# A nanobody against holo-[acyl-carrier-protein] synthase, edit by edit

An arginine stands on a helix of bacterial holo-[acyl-carrier-protein] synthase, in a patch it shares with acidic, aliphatic and aromatic side chains. This patch is our target site, and the binder is a 125-residue nanobody (VHH).

Target sequence: MALNSGIDVISITRIRNAARSARFLERVFTRGELDYAYSKRDPHRHLAGRFAAKEACLKALRGSNQGAVSFKDIEVVKRDGGRPAITLGPTAKELLGTKKAHLSISYSGDIALAFVSIA

Starting binder: DVQLVESGGGLVQAGGSLRLSCAASGFYFHVFDMYWGRQAPGKGREWVSGIRFGGTETAYASSVKGRFTISRDNAKNTLYLQMNNLKPEDTALYYCAKGKRIDLDNLGNVKNAYWGQGTQVTVSS

The predicted pose of the binder on its target:
């Protein structure tokens, strides 16, 4: 089986600017993601991490995904202990079968980075 | 601090129209569902209308559907209620409210809503 992984890097400033658009927010993020981010002092840092995570996940799925999975089918949630994790909608779950999506997010300056592996 | 300031109320004859405004500050207006409610004399507060944060989905109480139109201008942090064909039964103190969740399917089921001070609408027969 080919390695299924994806990485994405995004500017927090670019996300801050895009987040001025309610349409962008509504199209990209789930209700849970918006509730979480806008409960924090720096919501745009958290949105950027989630955006990068969704992009990384879509890249990891691209060998199996022909546009059937969208940003909203990929949800970043907080697990016990505060670690981010991915929850997938039905279409993405069918693509994965018994495999899981593993997520790591890191930040440096104005950059959010996310890595996703499917194993 | 969250602030919601309603305006545009007044006295109007039955069949007339009014446009209410709600100026919002102290929060990220463009990511919250917004609502109008009203309280008639001697009655409890009732939900009138709601609008999703993106502006494309709306909901109305059956008593006002077809006569009232909710809208928002996210650039101006302002919520509106256009009220047409007003009836004496519409006489009430009208409140703007900030919801906690973006779930229009549960109109009137929003917990921890923050309410403004209200603007009086009086419809004479």
């Amino acid at each position: 089986m080919a390695l299924n992984s994806g990485i994405d890097v995004i500017s927090i400033t670019r996300i801050r600017n895009a987040a001025r658009s309610a349409r962008f927010l509504e199209r990209v993020f789930t209700r849970g993601e918006l509730d979480y981010a806008y409960s924090k002092r720096d919501p745009h840092r958290h949105l950027a991490g989630r955006f990068a995570a969704k992009e990384a996940c879509l890249k990891a799925l691209r060998g199996s995904n022909q546009g059937a999975v969208s940003f909203k089918d990929i949800e970043v949630v907080k697990r016990d202990g505060g670690r981010p994790a991915i929850t997938l909608g039905p279409t993405a779950k069918e693509l994965l079968g018994t495999k899981k999506a593993h997520l790591s997010i890191s930040y440096s300056g104005d950059i959010a980075l996310a890595f996703v592996s499917i194993a | 601090d969250v602030q919601l300031v309603e305006s545009g109320g007044g006295l109007v004859q039955a069949g007339g129209s009014l446009r209410l405004s709600c100026a919002a500050s102290g929060f990220y207006f463009h990511v919250f569902d917004m609502y109008w409610g009203r309280q008639a004399p001697g009655k409890g507060r009732e939900w009138v209308s709601g609008i999703r944060f993106g502006g494309t989905e709306t909901a109305y109480a059956s008593s006002v559907k077809g006569r009232f139109t909710i809208s928002r201008d996210n650039a101006k942090n302002t919520l509106y209620l256009q009220m047409n064909n007003l009836k004496p039964e519409d006489t009430a103190l009208y409140y703007c409210a900030k919801g906690k969740r973006i779930d229009l399917d549960n109109l009137g089921n929003v917990k921890n809503a923050y309410w403004g001070q209200g603007t009086q609408v009086t419809v004479s027969s």

Every structure and every change in binding described here is computed rather than measured. Each mutant is made from, and compared with, the best design so far, called the template. Edits are always to the binder, and numbering runs sequentially along each chain, following no antibody scheme.

## Mutant 1

Q: The binder's Phe53, in CDR2, rests against target Ala22, Glu26 and Leu34. What's the likely effect of p.Phe53Tyr?

A: Likely a loss in binding. The mutant cannot be placed reliably on the target. Tyrosine adds only a hydroxyl, which may be crowded or costly to bury in this partly nonpolar spot.

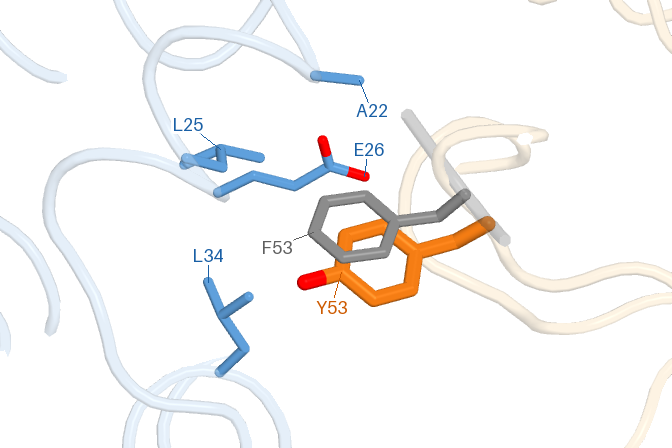
The p.Phe53Tyr edit, with the old side chain in gray, the new one in orange, and target Ala22, Leu25, Glu26 and Leu34 in blue. Here and below, any dashes link polar atoms that lie close in one sampled model; the text goes by what most predictions agree on, which may be fewer bonds.

## Mutant 2

Q: The binder's Val31, in CDR1, touches target Leu25 and Tyr38. What happens to binding if we go with p.Val31Trp?

A: Predicted binding gets weaker. No dependable bound arrangement emerges, perhaps because an indole is too large for the space valine fills.

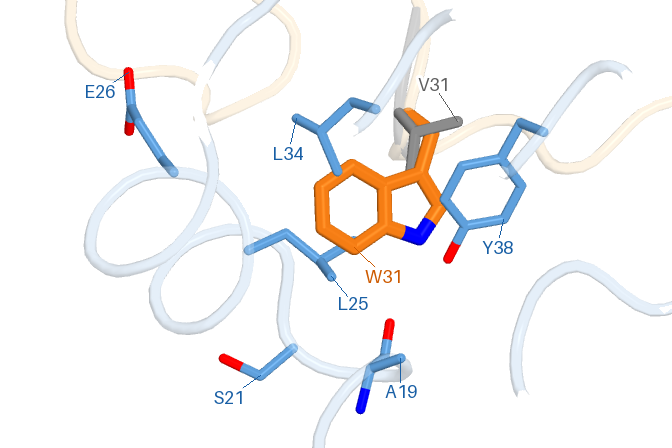
The p.Val31Trp edit, overlaid on the template's pose, with target Ala19, Ser21, Leu25, Glu26, Leu34 and Tyr38.

## Mutant 3

Q: Gly54 in CDR2 only grazes target Ala22 and Glu26. Does p.Gly54Thr make the binder less effective?

A: No, it is predicted to be far more effective. Thr54 settles against both residues, although binder Val31 loses touch with target Leu25. A small branched side chain probably fills a gap that glycine leaves beside the helix. This mutant becomes the template.

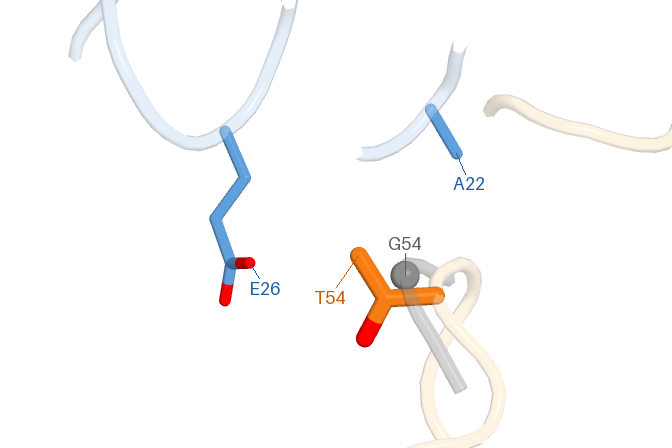
The p.Gly54Thr edit beside target Ala22 and Glu26.

## Mutant 4

Q: Thr56 in CDR2 brushes target Arg23. Would swapping the template for the p.Thr56Ser mutant improve our binder?

A: No, the prediction is a lateral change. Ser56 has a similarly faint contact, now with target Glu26, suggesting that threonine's methyl contributes little. The template keeps Thr56.

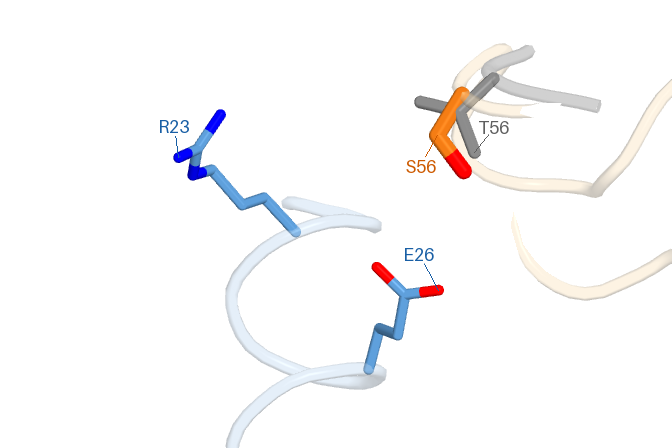
The p.Thr56Ser edit with target Arg23 and Glu26.

## Mutant 5

Q: In the current template, Phe53 lies against target Ala22, Glu26 and Arg31. What's the likely effect of p.Phe53Ile?

A: A loss in binding is expected. Of those partners, Ile53 keeps only Ala22. Being hydrophobic seems insufficient, since a shorter, branched side chain does not span the surface that the flat ring covers.

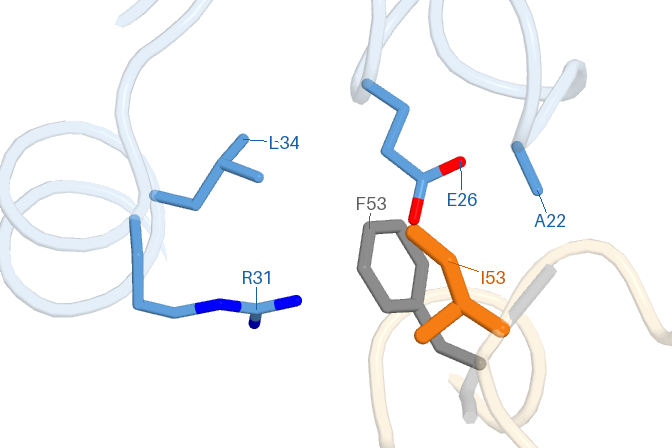
The p.Phe53Ile edit among target Ala22, Glu26, Arg31 and Leu34.

## Mutant 6

Q: Tyr28 in CDR1 nestles among target Tyr38, Pro43 and His44. What happens to binding with p.Tyr28Leu?

A: Modelled binding gets much weaker, and the binder's placement becomes uncertain. These target side chains are all rings, and they plausibly suit a broad aromatic face better than leucine's branched tip.

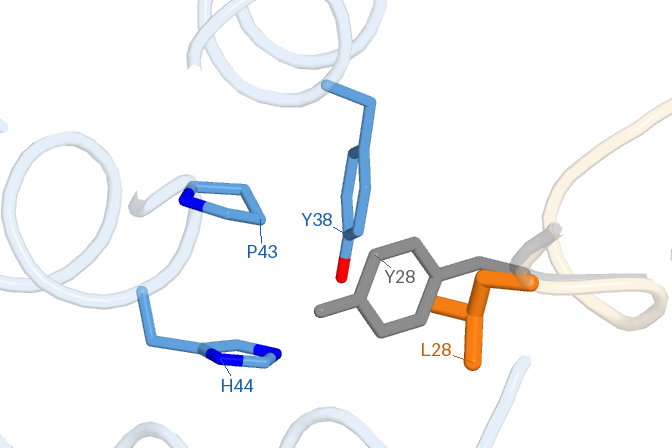
The p.Tyr28Leu edit, overlaid on the template's pose, with target Tyr38, Pro43 and His44.

## Mutant 7

Q: Asn109 in CDR3 has no consistent contact with the target. Does p.Asn109Gly render the binder less effective?

A: No, more effective, according to the prediction. Gly109 also stays clear of the target, but its loop engages further: binder Arg101 meets target Asp35, while binder Ile102 touches target Leu34 and makes a backbone hydrogen bond to Asp35. Glycine may permit a backbone bend that seats CDR3 better. The edit joins Thr54 in the template.

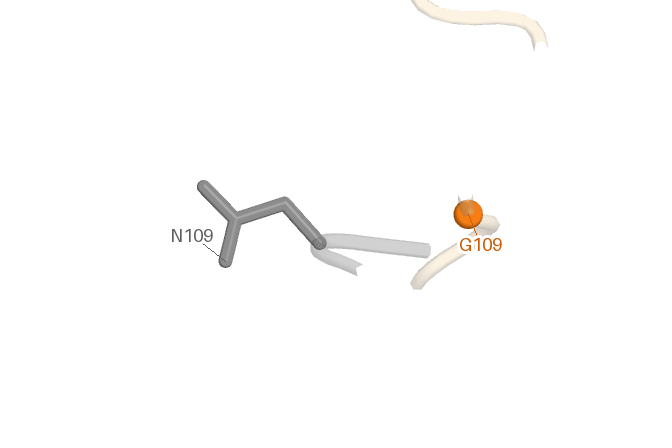
The p.Asn109Gly edit, with the earlier binder overlaid on the mutant's pose and no target residue near enough to draw.

## Mutant 8

Q: Asp33 in CDR1 forms a salt bridge with target Arg31. Would moving to p.Asp33Asn improve our binder?

A: No, it is a large predicted setback. Asn33 no longer holds the target, binder Phe53 loses target Arg31, and binder His30 loses target Arg20. A new salt bridge from binder Arg52 to target Glu26 does not compensate. Asparagine has nearly aspartate's shape, so the missing charge is the likely cause.

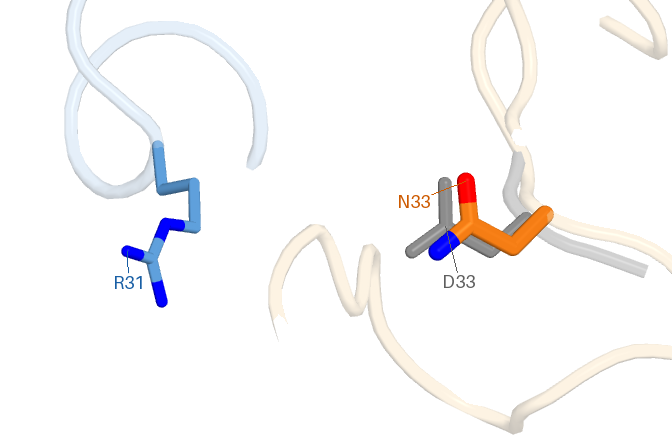
The p.Asp33Asn edit with target Arg31.

## Mutant 9

Q: Leu104 in CDR3 hydrogen-bonds to target Arg31 through its backbone. What's the likely effect of p.Leu104Trp?

A: Likely a loss in binding. Trp104 disengages, and binder Arg101 and Ile102 give up their recently gained contacts around target Leu34 and Asp35. The bulky ring may displace the loop, which would explain how a side-chain edit breaks a backbone bond.

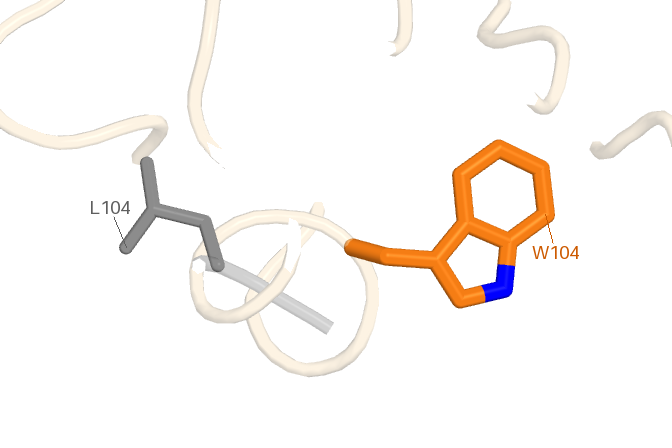
The p.Leu104Trp edit, with the template overlaid on the mutant's pose and no target residue near enough to draw.

## Mutant 10

Q: The template's Asp33 pairs with target Arg31. What happens to binding if we go with p.Asp33Gln?

A: Computed binding gets weaker. Gln33 finds no lasting partner, although binder Arg52 leaves the like-charged target Arg31 and pairs with target Glu26. As with asparagine, a neutral amide appears unable to replace the carboxylate.

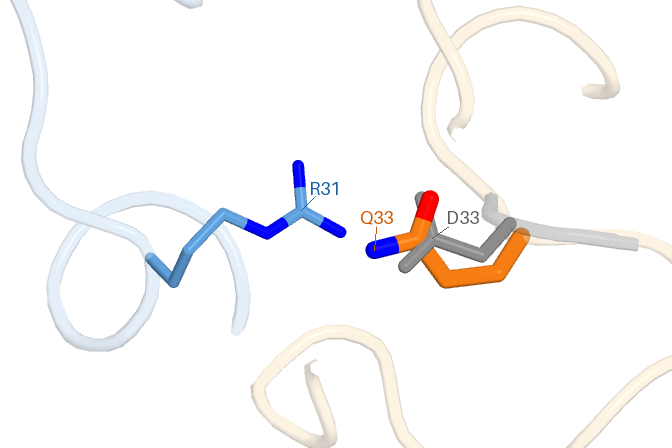
The p.Asp33Gln edit with target Arg31.

## Mutant 11

Q: Asp103 in CDR3 sits against target Arg31 and Asp35, close to the latter's negative charge. Does p.Asp103Gly make the binder less effective?

A: Yes, it is predicted to be far less effective. Gly103 makes a backbone hydrogen bond to target Arg31, but that arginine loses binder Asp33 and Phe53, and binder Arg101 slips off target Asp35. Aspartate may help organize these neighbours, outweighing any repulsion.

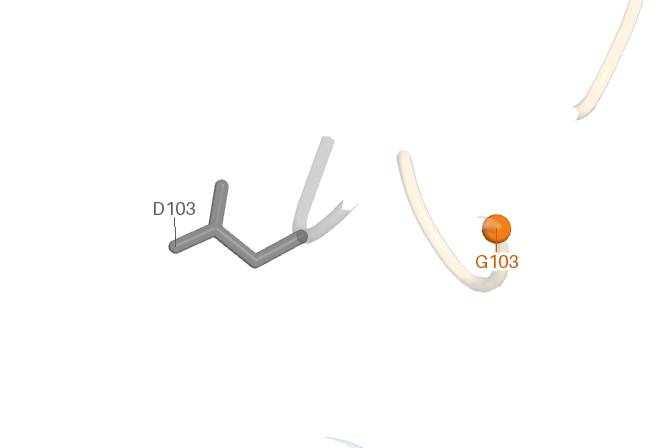
The p.Asp103Gly edit, with the template overlaid on the mutant's pose and no target residue near enough to draw.

## Mutant 12

Q: His30 in CDR1 hydrogen-bonds to the backbone of target Ala19 and leans on target Arg20. Would trading the template for p.His30Phe be an improvement?

A: No, a large setback is predicted, with no trustworthy placement of the binder. Phenylalanine retains a ring but lacks histidine's nitrogens, so losing the hydrogen bond is a plausible cause.

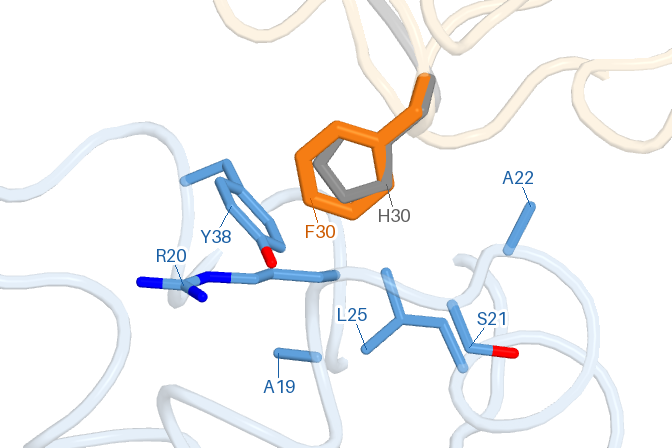
The p.His30Phe edit, overlaid on the template's pose, with target Ala19, Arg20, Ser21, Ala22, Leu25 and Tyr38.

## Mutant 13

Q: Thr56 in CDR2 now has no persistent partner on the target. What's the likely effect of p.Thr56Ile?

A: Likely no real change. Ile56 reaches target Arg23, but the added contact brings no clear predicted benefit. Together with the serine result, this suggests a tolerant position at the rim of the interface. Thr56 stays.

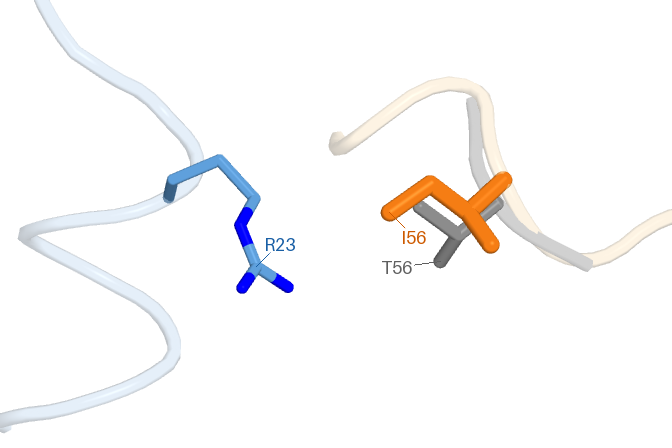
The p.Thr56Ile edit beside target Arg23.

## Mutant 14

Q: The binder's Phe53 still spans target Ala22, Glu26 and Arg31. What happens to binding with p.Phe53Trp?

A: Predicted binding gets much weaker. On the target, Trp53 keeps Ala22 and Glu26 and adds Leu25 and Leu34, but leaves Arg31. Binder Thr54 also loses target Ala22. The larger ring seems to gain its contacts at the expense of the surrounding fit.

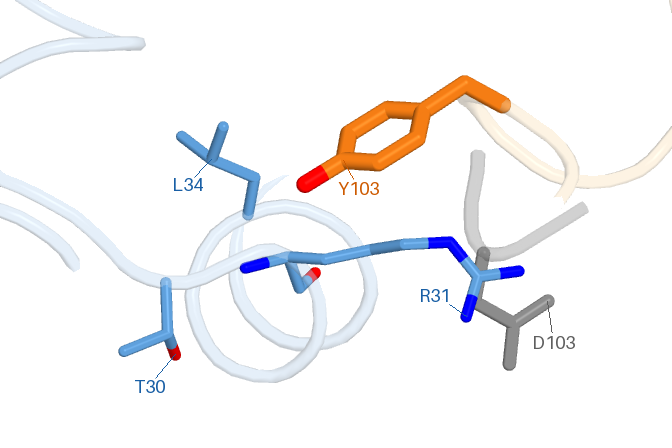
The p.Phe53Trp edit among target Ala22, Leu25, Glu26, Arg31 and Leu34.

## Mutant 15

Q: That same binder Phe53 touches both an acid and a base, target Glu26 and Arg31, along with Ala22. Does p.Phe53Lys render the binder less effective?

A: Yes, far less effective in the prediction, and no convincing complex forms. Lysine could in principle pair with the glutamate, but it probably sacrifices the ring's packing while bringing a positive charge near the arginine.

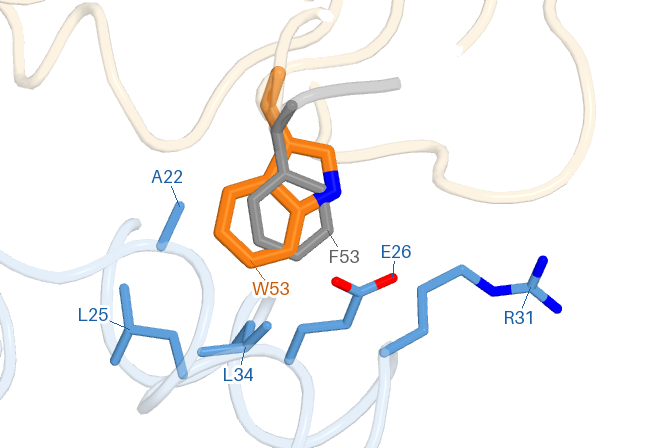
The p.Phe53Lys edit, overlaid on the template's pose, with target Ala22, Leu25, Glu26, Arg31 and Leu34.

## Mutant 16

Q: The binder's Phe53 has now been replaced by tyrosine, isoleucine, tryptophan and lysine. Would any of them improve on the template?

A: No, each is a predicted setback, which suggests that this position is sensitive to size, shape and polarity alike.

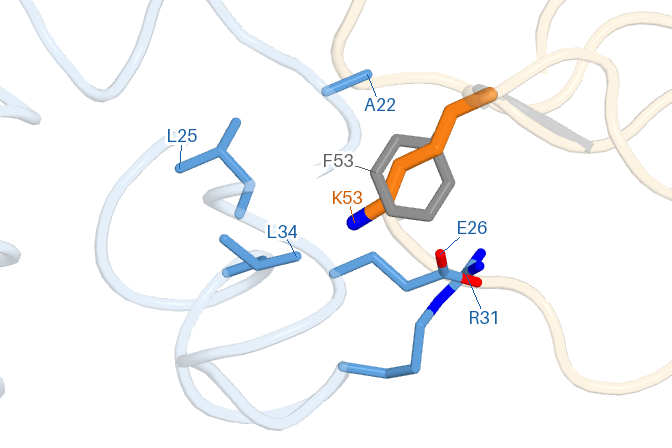
The p.Phe53Lys edit with target Ala22, Leu25, Glu26, Arg31 and Leu34.

## Mutant 17

Q: Gly99, at the start of CDR3, makes no sustained contact with the target. What's the likely effect of p.Gly99Pro?

A: Likely a gain in binding. Pro99 does not engage the target either, so the contacts do not explain the result. Proline restricts the backbone and might steady the base of the loop. The edit is carried into the template.

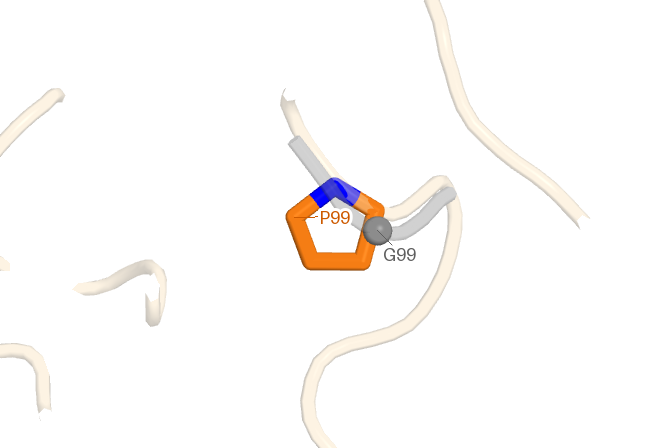
The p.Gly99Pro edit, with no target residue near enough to draw.

## Mutant 18

Q: Ile102 in CDR3 lies against target Leu34, Asp35 and Tyr38, and its backbone hydrogen-bonds to target Arg31 and Asp35. What happens to binding if we go with p.Ile102Gly?

A: Modelled binding gets weaker. Gly102 keeps only the bond to Asp35. Target Arg31 gains a backbone hydrogen bond from binder Val31 and is no longer near binder Arg52, but loses its salt bridge to binder Asp33. The bridge from binder Arg101 to target Asp35 also breaks. Isoleucine probably anchors the loop and keeps these charges aligned.

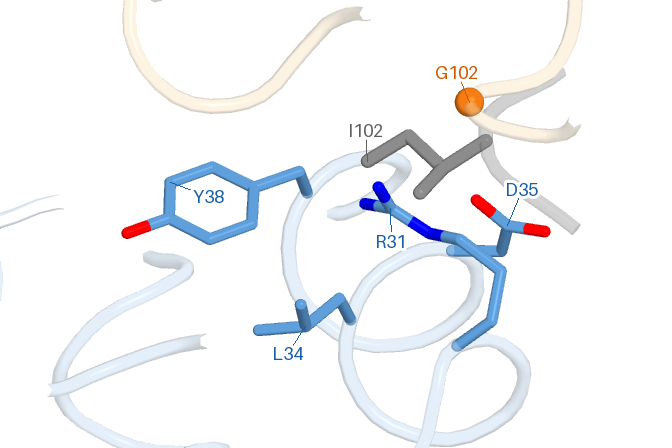
The p.Ile102Gly edit with target Arg31, Leu34, Asp35 and Tyr38.

## The resulting design

The best design is mutant 17, which carries p.Gly54Thr, p.Asn109Gly and p.Gly99Pro. It is predicted to bind far better than the start, with a confidently modelled interface.

Final binder: DVQLVESGGGLVQAGGSLRLSCAASGFYFHVFDMYWGRQAPGKGREWVSGIRFTGTETAYASSVKGRFTISRDNAKNTLYLQMNNLKPEDTALYYCAKPKRIDLDNLGGVKNAYWGQGTQVTVSS

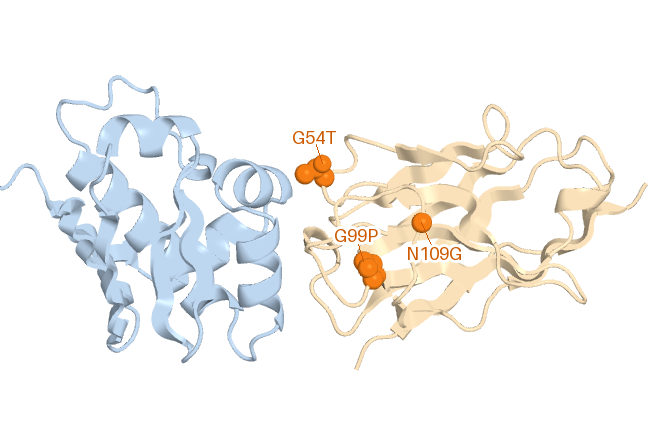
The whole final complex, with the target in pale blue, the binder in pale orange and the side chains that differ from the start as orange spheres.

## What this target wants from a binder

Around target Arg31, the predictions favor a negative charge at binder position 33 and a plain phenyl ring at 53. Next door, threonine at 54 is preferred to glycine against target Ala22 and Glu26.

In CDR1, they favor aromatic Tyr28 against target Tyr38, Pro43 and His44, hydrogen-bonding His30 at the backbone of target Ala19, and compact Val31. In CDR3, they favor hydrophobic Ile102, Arg101 paired with target Asp35, and Asp103 despite its like-charged neighbour. Binder Pro99 and Gly109 appear to help indirectly, perhaps through loop shape, while position 56 accepts serine, threonine or isoleucine.

The predictions argue against tryptophan at binder positions 31, 53 or 104, neutral amides at 33, and glycine at 102 or 103. They also disfavor edits that win a new contact while breaking the salt bridge to target Arg31.